Client: What is the target, and where does the binder sit?

Consultant: It is adenosylmethionine decarboxylase from the Parcubacteria group, possibly just one domain of it. The site is mostly a face of beta strands, edged by loops and short helices. Every structure and binding effect we discuss is inferred by computation, not observed.

Client: The target sequence is: MSEEEVLHVGKETLAEFSGCRRIFKTAGTYRKHAVAAAKAAGATVKNAAAFHSGIGPGFRENGRQSISHTFSRAAITIVVVLAESHIAIHTWPEFKFVAVDIFTCGEKAINKKAIEYLKKIFQPKEVKTESFRRRVRIFPD

The starting design, a 71-residue minibinder with two helices, is: GRRKRIRRALIRFAEETFQRQNERNQRMYERLMSNGDFTEEEIEILRERLENMRKALAFALEEMKELFRRR

Modelled complex:
């Protein structure tokens, strides 16, 4: 009958920051803020690994003359993977928009605190959030 | 046994997680393209952005899969 098992993996929060008054150009800045946001949520910060898009990493943006008018290669994607959590930040600077995905599996983690930290960083005019529990099926053989 | 089944489920979870983020980024791109006129240079910048997002997510996925394989 019900041979499937469901594993409750944790909580996920998706956030969309619109009208951001601050969007940074360097990956190191995002790594620092992503780790700080994870700490604010109470997530365990051990063995952090960060992966970023690299398009217009800080070294290119820092010395680069403006090529474009309304567009910039300063957009960043960074994913910080922690032992039991991850935070992804995707920026769209020309639209003053930042997408954030926070997953935590600790019972004491409060993803809202990470969002509140990031709000101070990006200074958005509007934030939309959605939170839900993540589950995965464990099939028998 | 059950431990192996849990590990496989967690690896699948990681794959689904980052696939969803790639799809979300693709939808954002499509929204932007439908709401504006862009030069060829601007279109190329947005396409490169999607590819770079995909690369970063691919590295993060492999890291998560490795963490789960060690369980």
């Amino acid at each position: 009958m019900s041979e499937e098992e469901v594993l409750h993996v944790g909580k996920e929060t998706l956030a969309e920051f619109s009208g951001c008054r601050r969007i940074f150009k360097t990956a190191g800045t995002y790594r620092k803020h992503a780790v700080a946001a994870a700490k604010a949520a109470g997530a365990t910060v051990k063995n952090a690994a960060a992966f970023h898009s690299g398009i217009g990493p800080g070294f290119r943006e820092n010395g680069r003359q403006s090529i474009s008018h309304t567009f910039s290669r300063a957009a960043i994607t960074i994913v910080v993977v922690l032992a039991e959590s991850h935070i992804a930040i995707h920026t769209w600077p020309e639209f003053k928009f930042v997408a954030v995905d926070i997953f935590t599996c600790g019972e004491k983690a409060i993803n809202k605190k990470a969002i509140e930290y990031l709000k101070k960083i990006f200074q958005p005019k509007e934030v939309k959030t959605e939170s839900f529990r993540r589950r995965v099926r464990i099939f028998p053989d | 046994g059950r431990r192996k089944r849990i590990r496989r489920a967690l690896i699948r979870f990681a794959e689904e997680t980052f696939q969803r983020q790639n799809e979300r980024n693709q939808r954002m791109y499509e929204r932007l393209m439908s709401n504006g006129d862009f030069t060829e240079e601007e279109i190329e910048i947005l396409r490169e952005r999607l590819e770079n997002m995909r690369k970063a997510l691919a590295f993060a996925l492999e890291e998560m899969k490795e963490l789960f394989r060690r369980r």

Consultant: That design is our first reference. Each mutant is made from the reference and compared with it, and its changes carry forward only if it takes over that role.

Client: Do A56L and R71V favour binding or disfavour it?

Consultant: They are predicted to disfavour it strongly. In the second helix, Leu56 meets target Ser53, whereas alanine met His52. Terminal Val71 gives up a faint contact with target Glu84. Binder Leu46 and Arg49 also lose target Trp92, so the bulkier leucine may be displacing the helix.

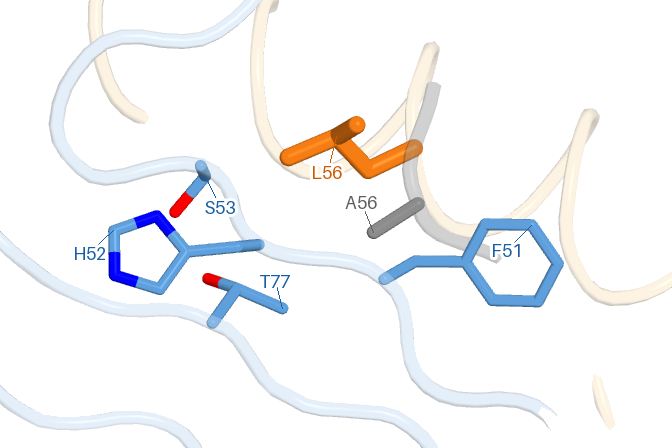
A56L beside target Phe51, His52, Ser53 and Thr77, with the old side chain gray, the new one orange and the target blue. Here and below, any dashes link polar atoms that lie close in one sampled model; the text counts only contacts that most of the models share.

Client: Are E42A and E48R likely to be harmful?

Consultant: No, likely neutral. Ala42 and nearby binder residues let go of target Phe71, while position 48 trades a salt bridge with target Arg73 for one with Glu61. This edge of the site seems forgiving.

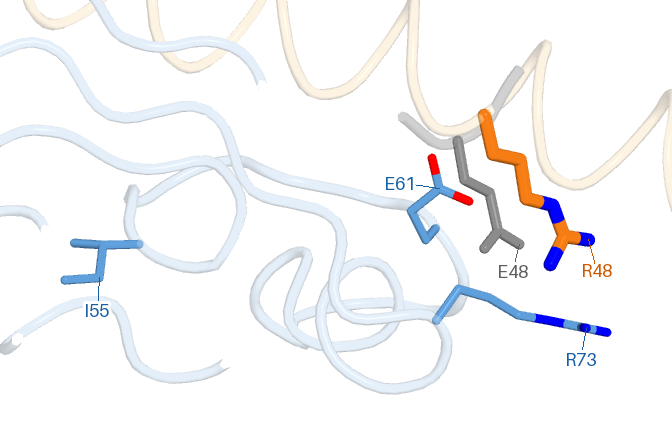
E48R with target Ile55, Glu61 and Arg73.

Client: Is binding gained or reduced with R2E, R5L and T17E?

Consultant: Greatly reduced, by prediction. The first helix loses its salt bridges from Arg2 to target Glu5 and from Arg5 to target Asp141. Glu17 pairs with target Arg134, but sits near the acidic Glu12 and Asp101. Poorer charge matching is a plausible cause.

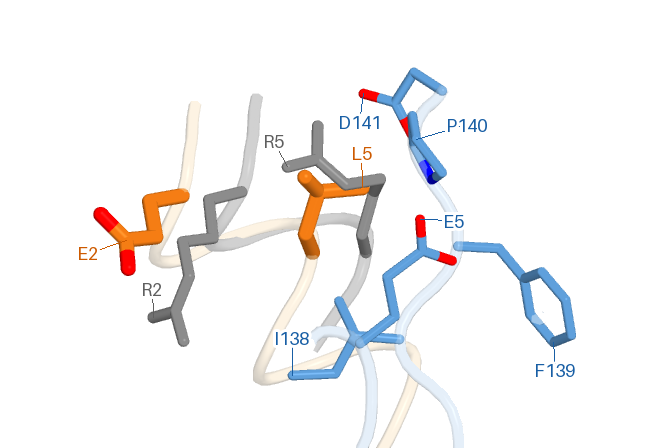
R5L and R2E with target Glu5, Pro140 and Asp141.

Client: Do F13S and M28I favour binding?

Consultant: They are predicted to favour it, and this mutant becomes the reference. Ser13 gives up phenylalanine's contacts with target Val9, Phe103 and Arg134, and only grazes Val136. Ile28, like methionine, rests against target Trp92 and Phe97. The second helix picks up contacts with target Phe95, Val79 and Ala83, so the binder may settle better, but neither change can be credited alone.

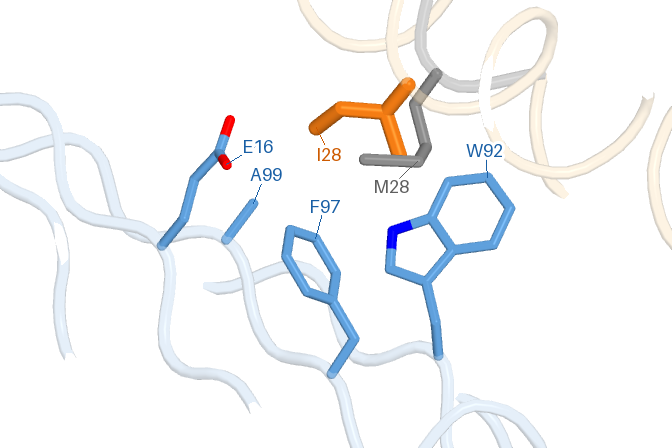
M28I with target Glu16, Trp92, Phe97 and Ala99.

Client: Are I6E, L10W and I28V likely to hurt?

Consultant: No, they are expected to be neutral. Glu6 keeps target Ile138 and adds Leu7, while Trp10 extends beyond target Val9 to Phe103 and Cys105. Val28 holds the same aromatic partners as isoleucine. Covering more surface brings no evident benefit here.

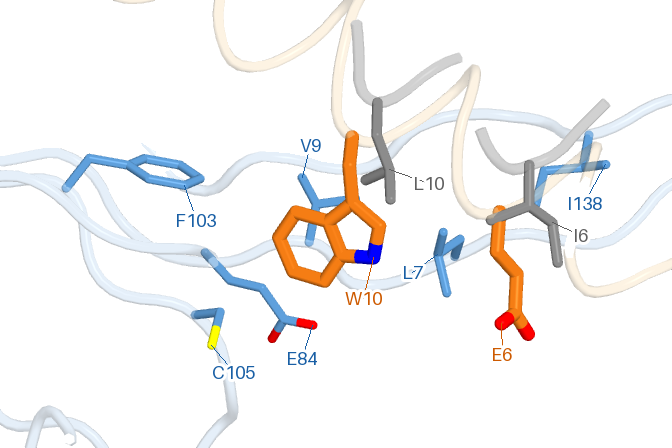
L10W and I6E with target Leu7, Val9, Phe103, Cys105 and Ile138.

Client: Is binding gained or reduced with R20E and A56G?

Consultant: Neither; it is modelled as about unchanged. Glu20 turns a like-charge encounter with target Arg134 into a salt bridge, and Gly56, like alanine, only brushes the target's strands. Binder Leu57 loses target Val79 and His90, however, so gains and losses may cancel.

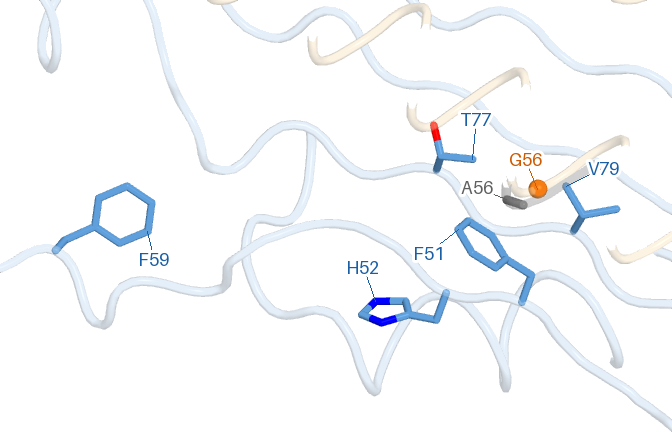
A56G with target Phe51, His52, Thr77 and Val79.

Client: Do A9V, R49K and M53L favour binding or disfavour it?

Consultant: They heavily disfavour it in the predictions. Val9 adds target Ile138 to Val136, and Leu53 keeps methionine's partners, target Thr77, His90 and Trp92. Lys49 retains the salt bridge to target Glu94 but loses Trp92. That may matter, since arginine's flat guanidinium group suits an aromatic ring, though all three changes remain suspects.

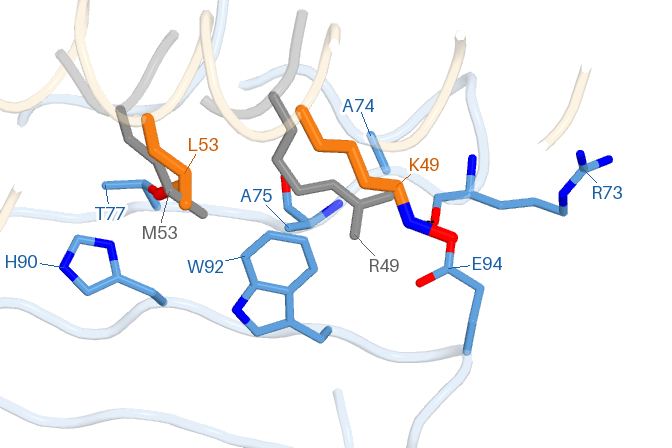
R49K and M53L with target Ala75, Thr77, His90, Trp92 and Glu94.

Client: Would L32K and L46M be harmful?

Consultant: No, they are computed to be neutral. Lys32, late in the first helix, shifts from target Trp92 and Phe95 to Phe95 and Phe97, perhaps using its long hydrocarbon stem. Met46 preserves leucine's hydrophobic contacts with target Trp92 and Phe95.

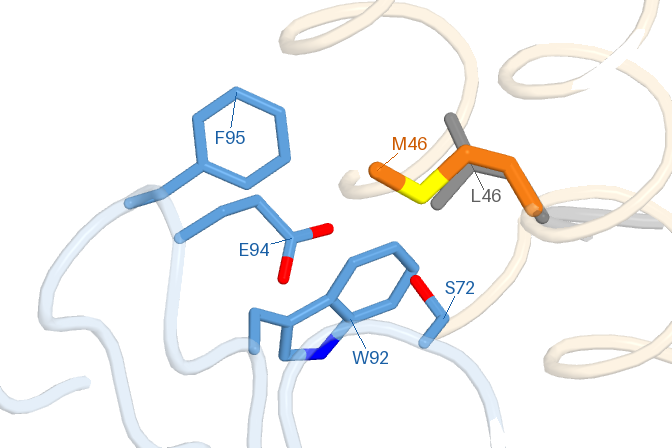
L46M with target Ser72, Trp92, Glu94 and Phe95.

Client: Is binding gained or reduced with N25D, L32W and R49E?

Consultant: Predicted binding is reduced. Asp25 stays against target His90 and forms a hydrogen bond with it, while Trp32 swaps target Trp92 for Phe97. Glu49 also loses Trp92, and puts a negative charge beside target Glu94 where arginine made a salt bridge. Repulsion there is a reasonable suspect.

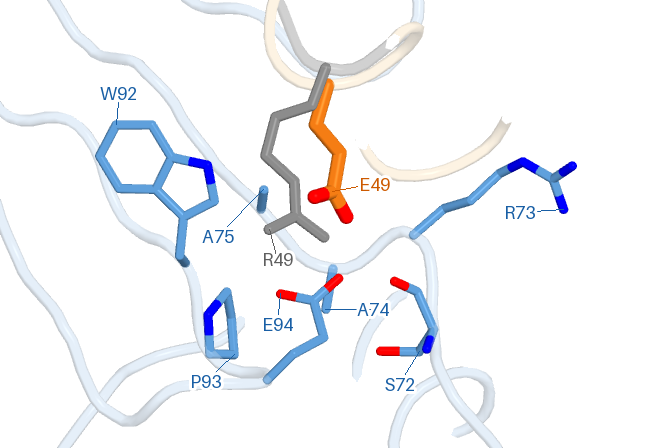
R49E with target Ala75, Trp92 and Glu94.

Client: Do L32I and R49K favour binding?

Consultant: They are expected to disfavour it. Ile32 keeps leucine's partners, target Trp92 and Phe95. Lys49 again pairs with target Glu94 but misses Trp92, which suggests that positive charge alone cannot stand in for arginine.

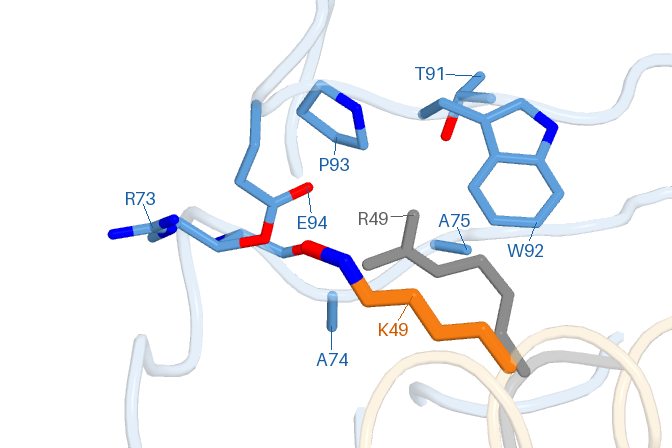
R49K with target Ala75, Trp92 and Glu94.

Client: Are F18E, R31L and L32E likely to be harmful?

Consultant: Yes, likely very harmful. Phe18 lay against target Val79 and His86, but glutamate finds no lasting partner. Leu31 cannot make arginine's salt bridge to target Glu16, and Glu32 keeps target Phe95 while losing Trp92. Putting acids at two hydrophobic contacts probably contributes.

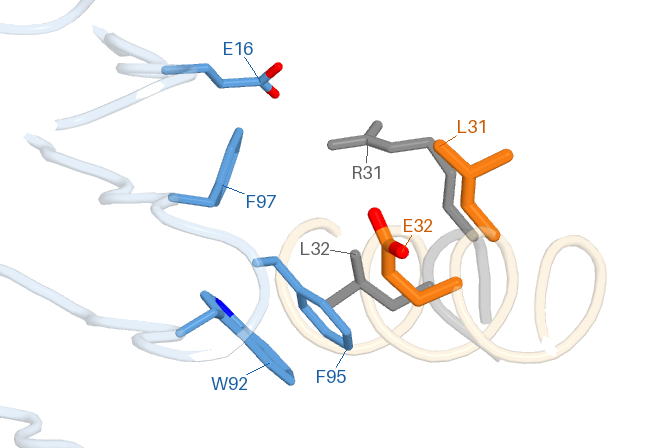
L32E and R31L with target Glu16, Trp92, Phe95 and Phe97.

Client: Is binding gained or reduced with L32M and L67M?

Consultant: Neither, as far as the predictions go. Met32 adds target Phe97 to Trp92 and Phe95, and Met67, near the end of the second helix, adds target Val81 to Ala83. These flexible hydrophobic side chains reach further but seem merely equivalent.

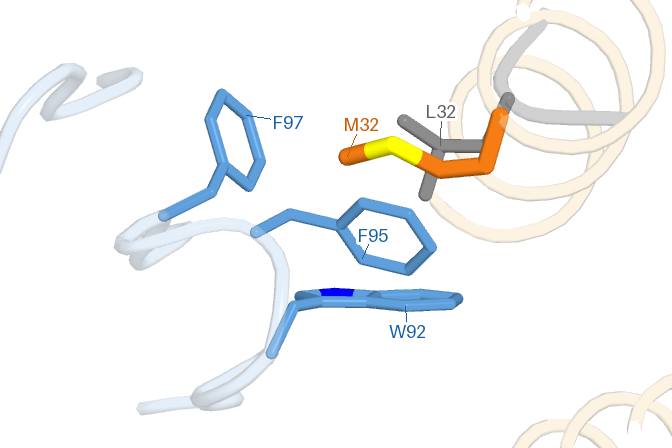
L32M with target Trp92, Phe95 and Phe97.

Client: Do L32F, M53Q and M64Q favour binding or disfavour it?

Consultant: They favour it in the predictions, making this mutant the reference. Phe32 adds target Phe97 to Trp92 and Phe95, bringing a ring to an aromatic cluster. Gln53 keeps target Thr77 and His90 but releases Trp92. Gln64 retains target Val81 and hydrogen-bonds to the backbone of Leu82 and Ala83, which methionine's side chain could not do. That is an appealing explanation, though no change is isolated.

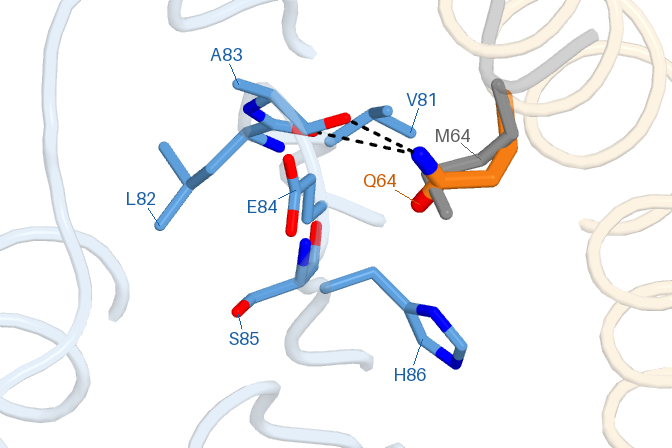
M64Q with target Val81, Leu82 and Ala83.

Client: Are N25Y, E42M and A56L likely to hurt?

Consultant: Yes, likely harmful. Tyr25 keeps the hydrogen bond to target His90 and adds Ala99, while Met42 makes firmer contact with target Phe71. Leu56 presses against target Phe51, His52, Thr77, Ile78 and Val79, where alanine made only light contact. Both Leu56 mutants fall behind, so crowding is plausible.

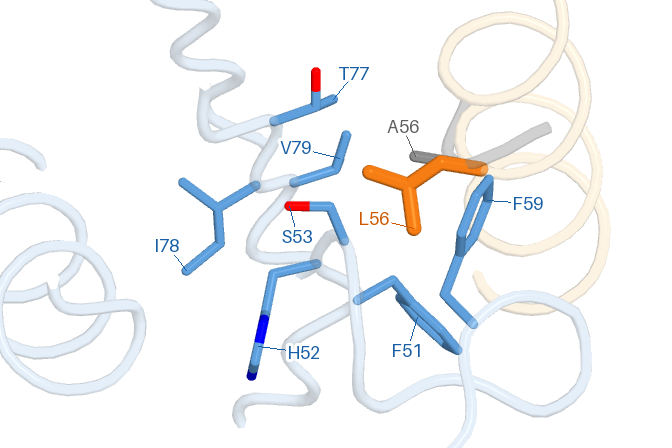
A56L with target Phe51, His52, Thr77, Ile78 and Val79.

Client: Is binding gained or reduced with I28R, R31K and E42A?

Consultant: Neither; little difference is predicted. Arg28 loses target Trp92, keeps Phe97 and forms a salt bridge to Glu16, just as Lys31 gives up that bridge. One may compensate for the other. Ala42 touches target Phe71, which glutamate only grazed.

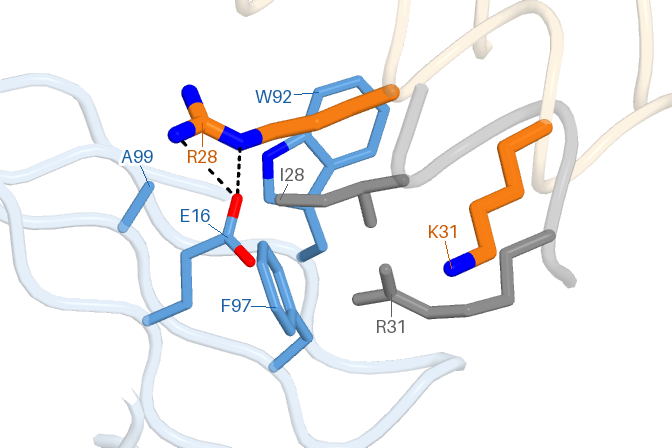
I28R and R31K with target Glu16, Trp92, Phe97 and Ala99.

Client: Do F18L and Q53L favour binding?

Consultant: They are computed to disfavour it sharply. Leu18 loses the ring's contact with target His86. Leu53 keeps target Thr77 and His90, but binder Asn25 loses its hydrogen bond to His90. Both replacements of Phe18 appear in heavy losses, as does Leu53 each time, so the blame cannot be divided.

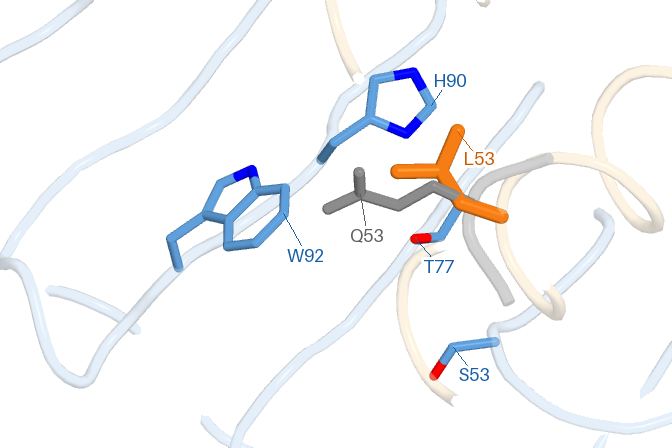
Q53L with target Ser53, Thr77, His90 and Trp92.

Client: Would Q21V, I45V and F68I be harmful?

Consultant: No, likely neutral. Val21 stays against target Asp101 without glutamine's hydrogen bond to His86. Val45 keeps target Phe71 and trades Ser72 for Ile67, while Ile68 drops target Glu84. The lost contacts appear dispensable in this combination.

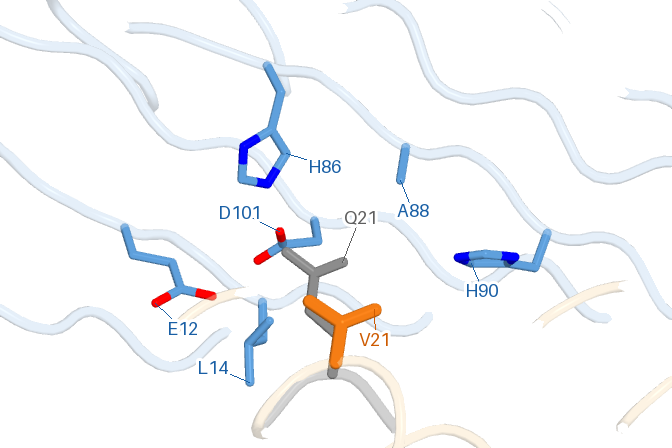
Q21V with target His86, His90 and Asp101.

Client: Is binding gained or reduced with N25H and R49L?

Consultant: It is modelled as reduced. His25 keeps the hydrogen bond to target His90 and adds Trp92. Leu49 preserves contact with target Ala75 and Trp92 but cannot form the Glu94 salt bridge. Set beside the lysine mutants, this suggests that position 49 needs both charge and ring contact.

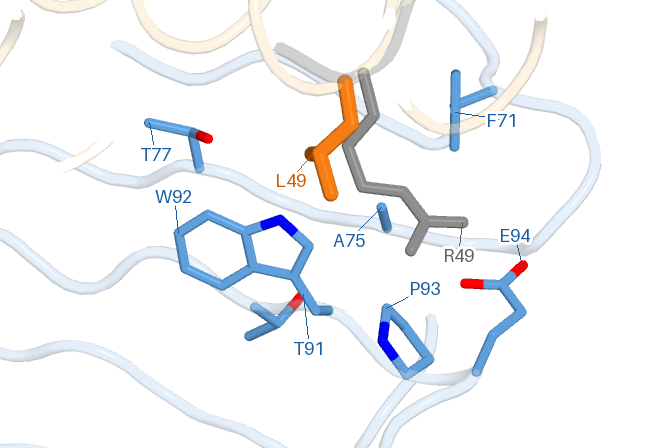
R49L with target Ala75, Trp92 and Glu94.

Client: Do R20V, R31D and F32H favour binding or disfavour it?

Consultant: They are predicted to disfavour it. Val20 keeps target Leu14 but loses Phe132 and the salt bridge to Glu12. Asp31 forfeits the bridge to target Glu16, and the more polar His32 loses target Trp92. These losses may add up.

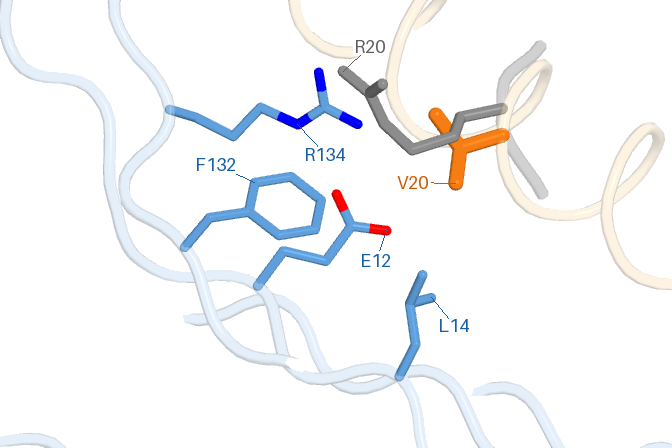
R20V with target Glu12, Leu14, Phe132 and Arg134.

Client: Which design comes out best overall?

Consultant: The one carrying F13S, M28I, L32F, M53Q and M64Q. It is predicted to bind far better than the starting design, with a confidently modelled interface.

Its sequence is: GRRKRIRRALIRSAEETFQRQNERNQRIYERFMSNGDFTEEEIEILRERLENQRKALAFALEEQKELFRRR

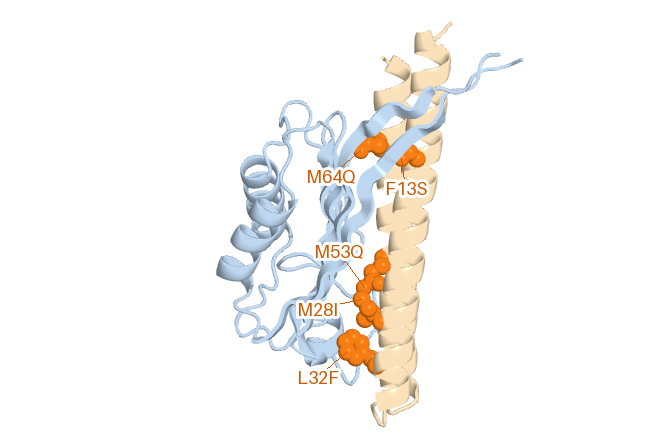
The whole final complex, with the target pale blue, the binder pale orange and the side chains that differ from the start as orange spheres.

Client: So what does this target want from a binder?

Consultant: The predictions favour covering the target's aromatic cluster of Trp92, Phe95 and Phe97, which binder Ile28, Phe32 and Leu46 do, although several alternatives there are tolerated. They favour arginine at binder position 49, reaching both target Trp92 and Glu94. Across the strands, they favour binder Phe18 against target His86, Asn25 and Gln53 at target His90, and a small residue at position 56. The best design also has a small serine at 13 and a glutamine at 64 that bonds to the backbone of a target loop. Positive side chains seem to suit the target's acidic Glu5, Asp141 and Glu16.

They argue against leucine at binder positions 53 and 56, replacing Phe18, Asn25 or Arg49, and removing the arginines at 2 and 5. Every mutant combines changes, so these preferences are inferences. Extra contacts alone are a poor guide, since several mutants gain them with no predicted benefit.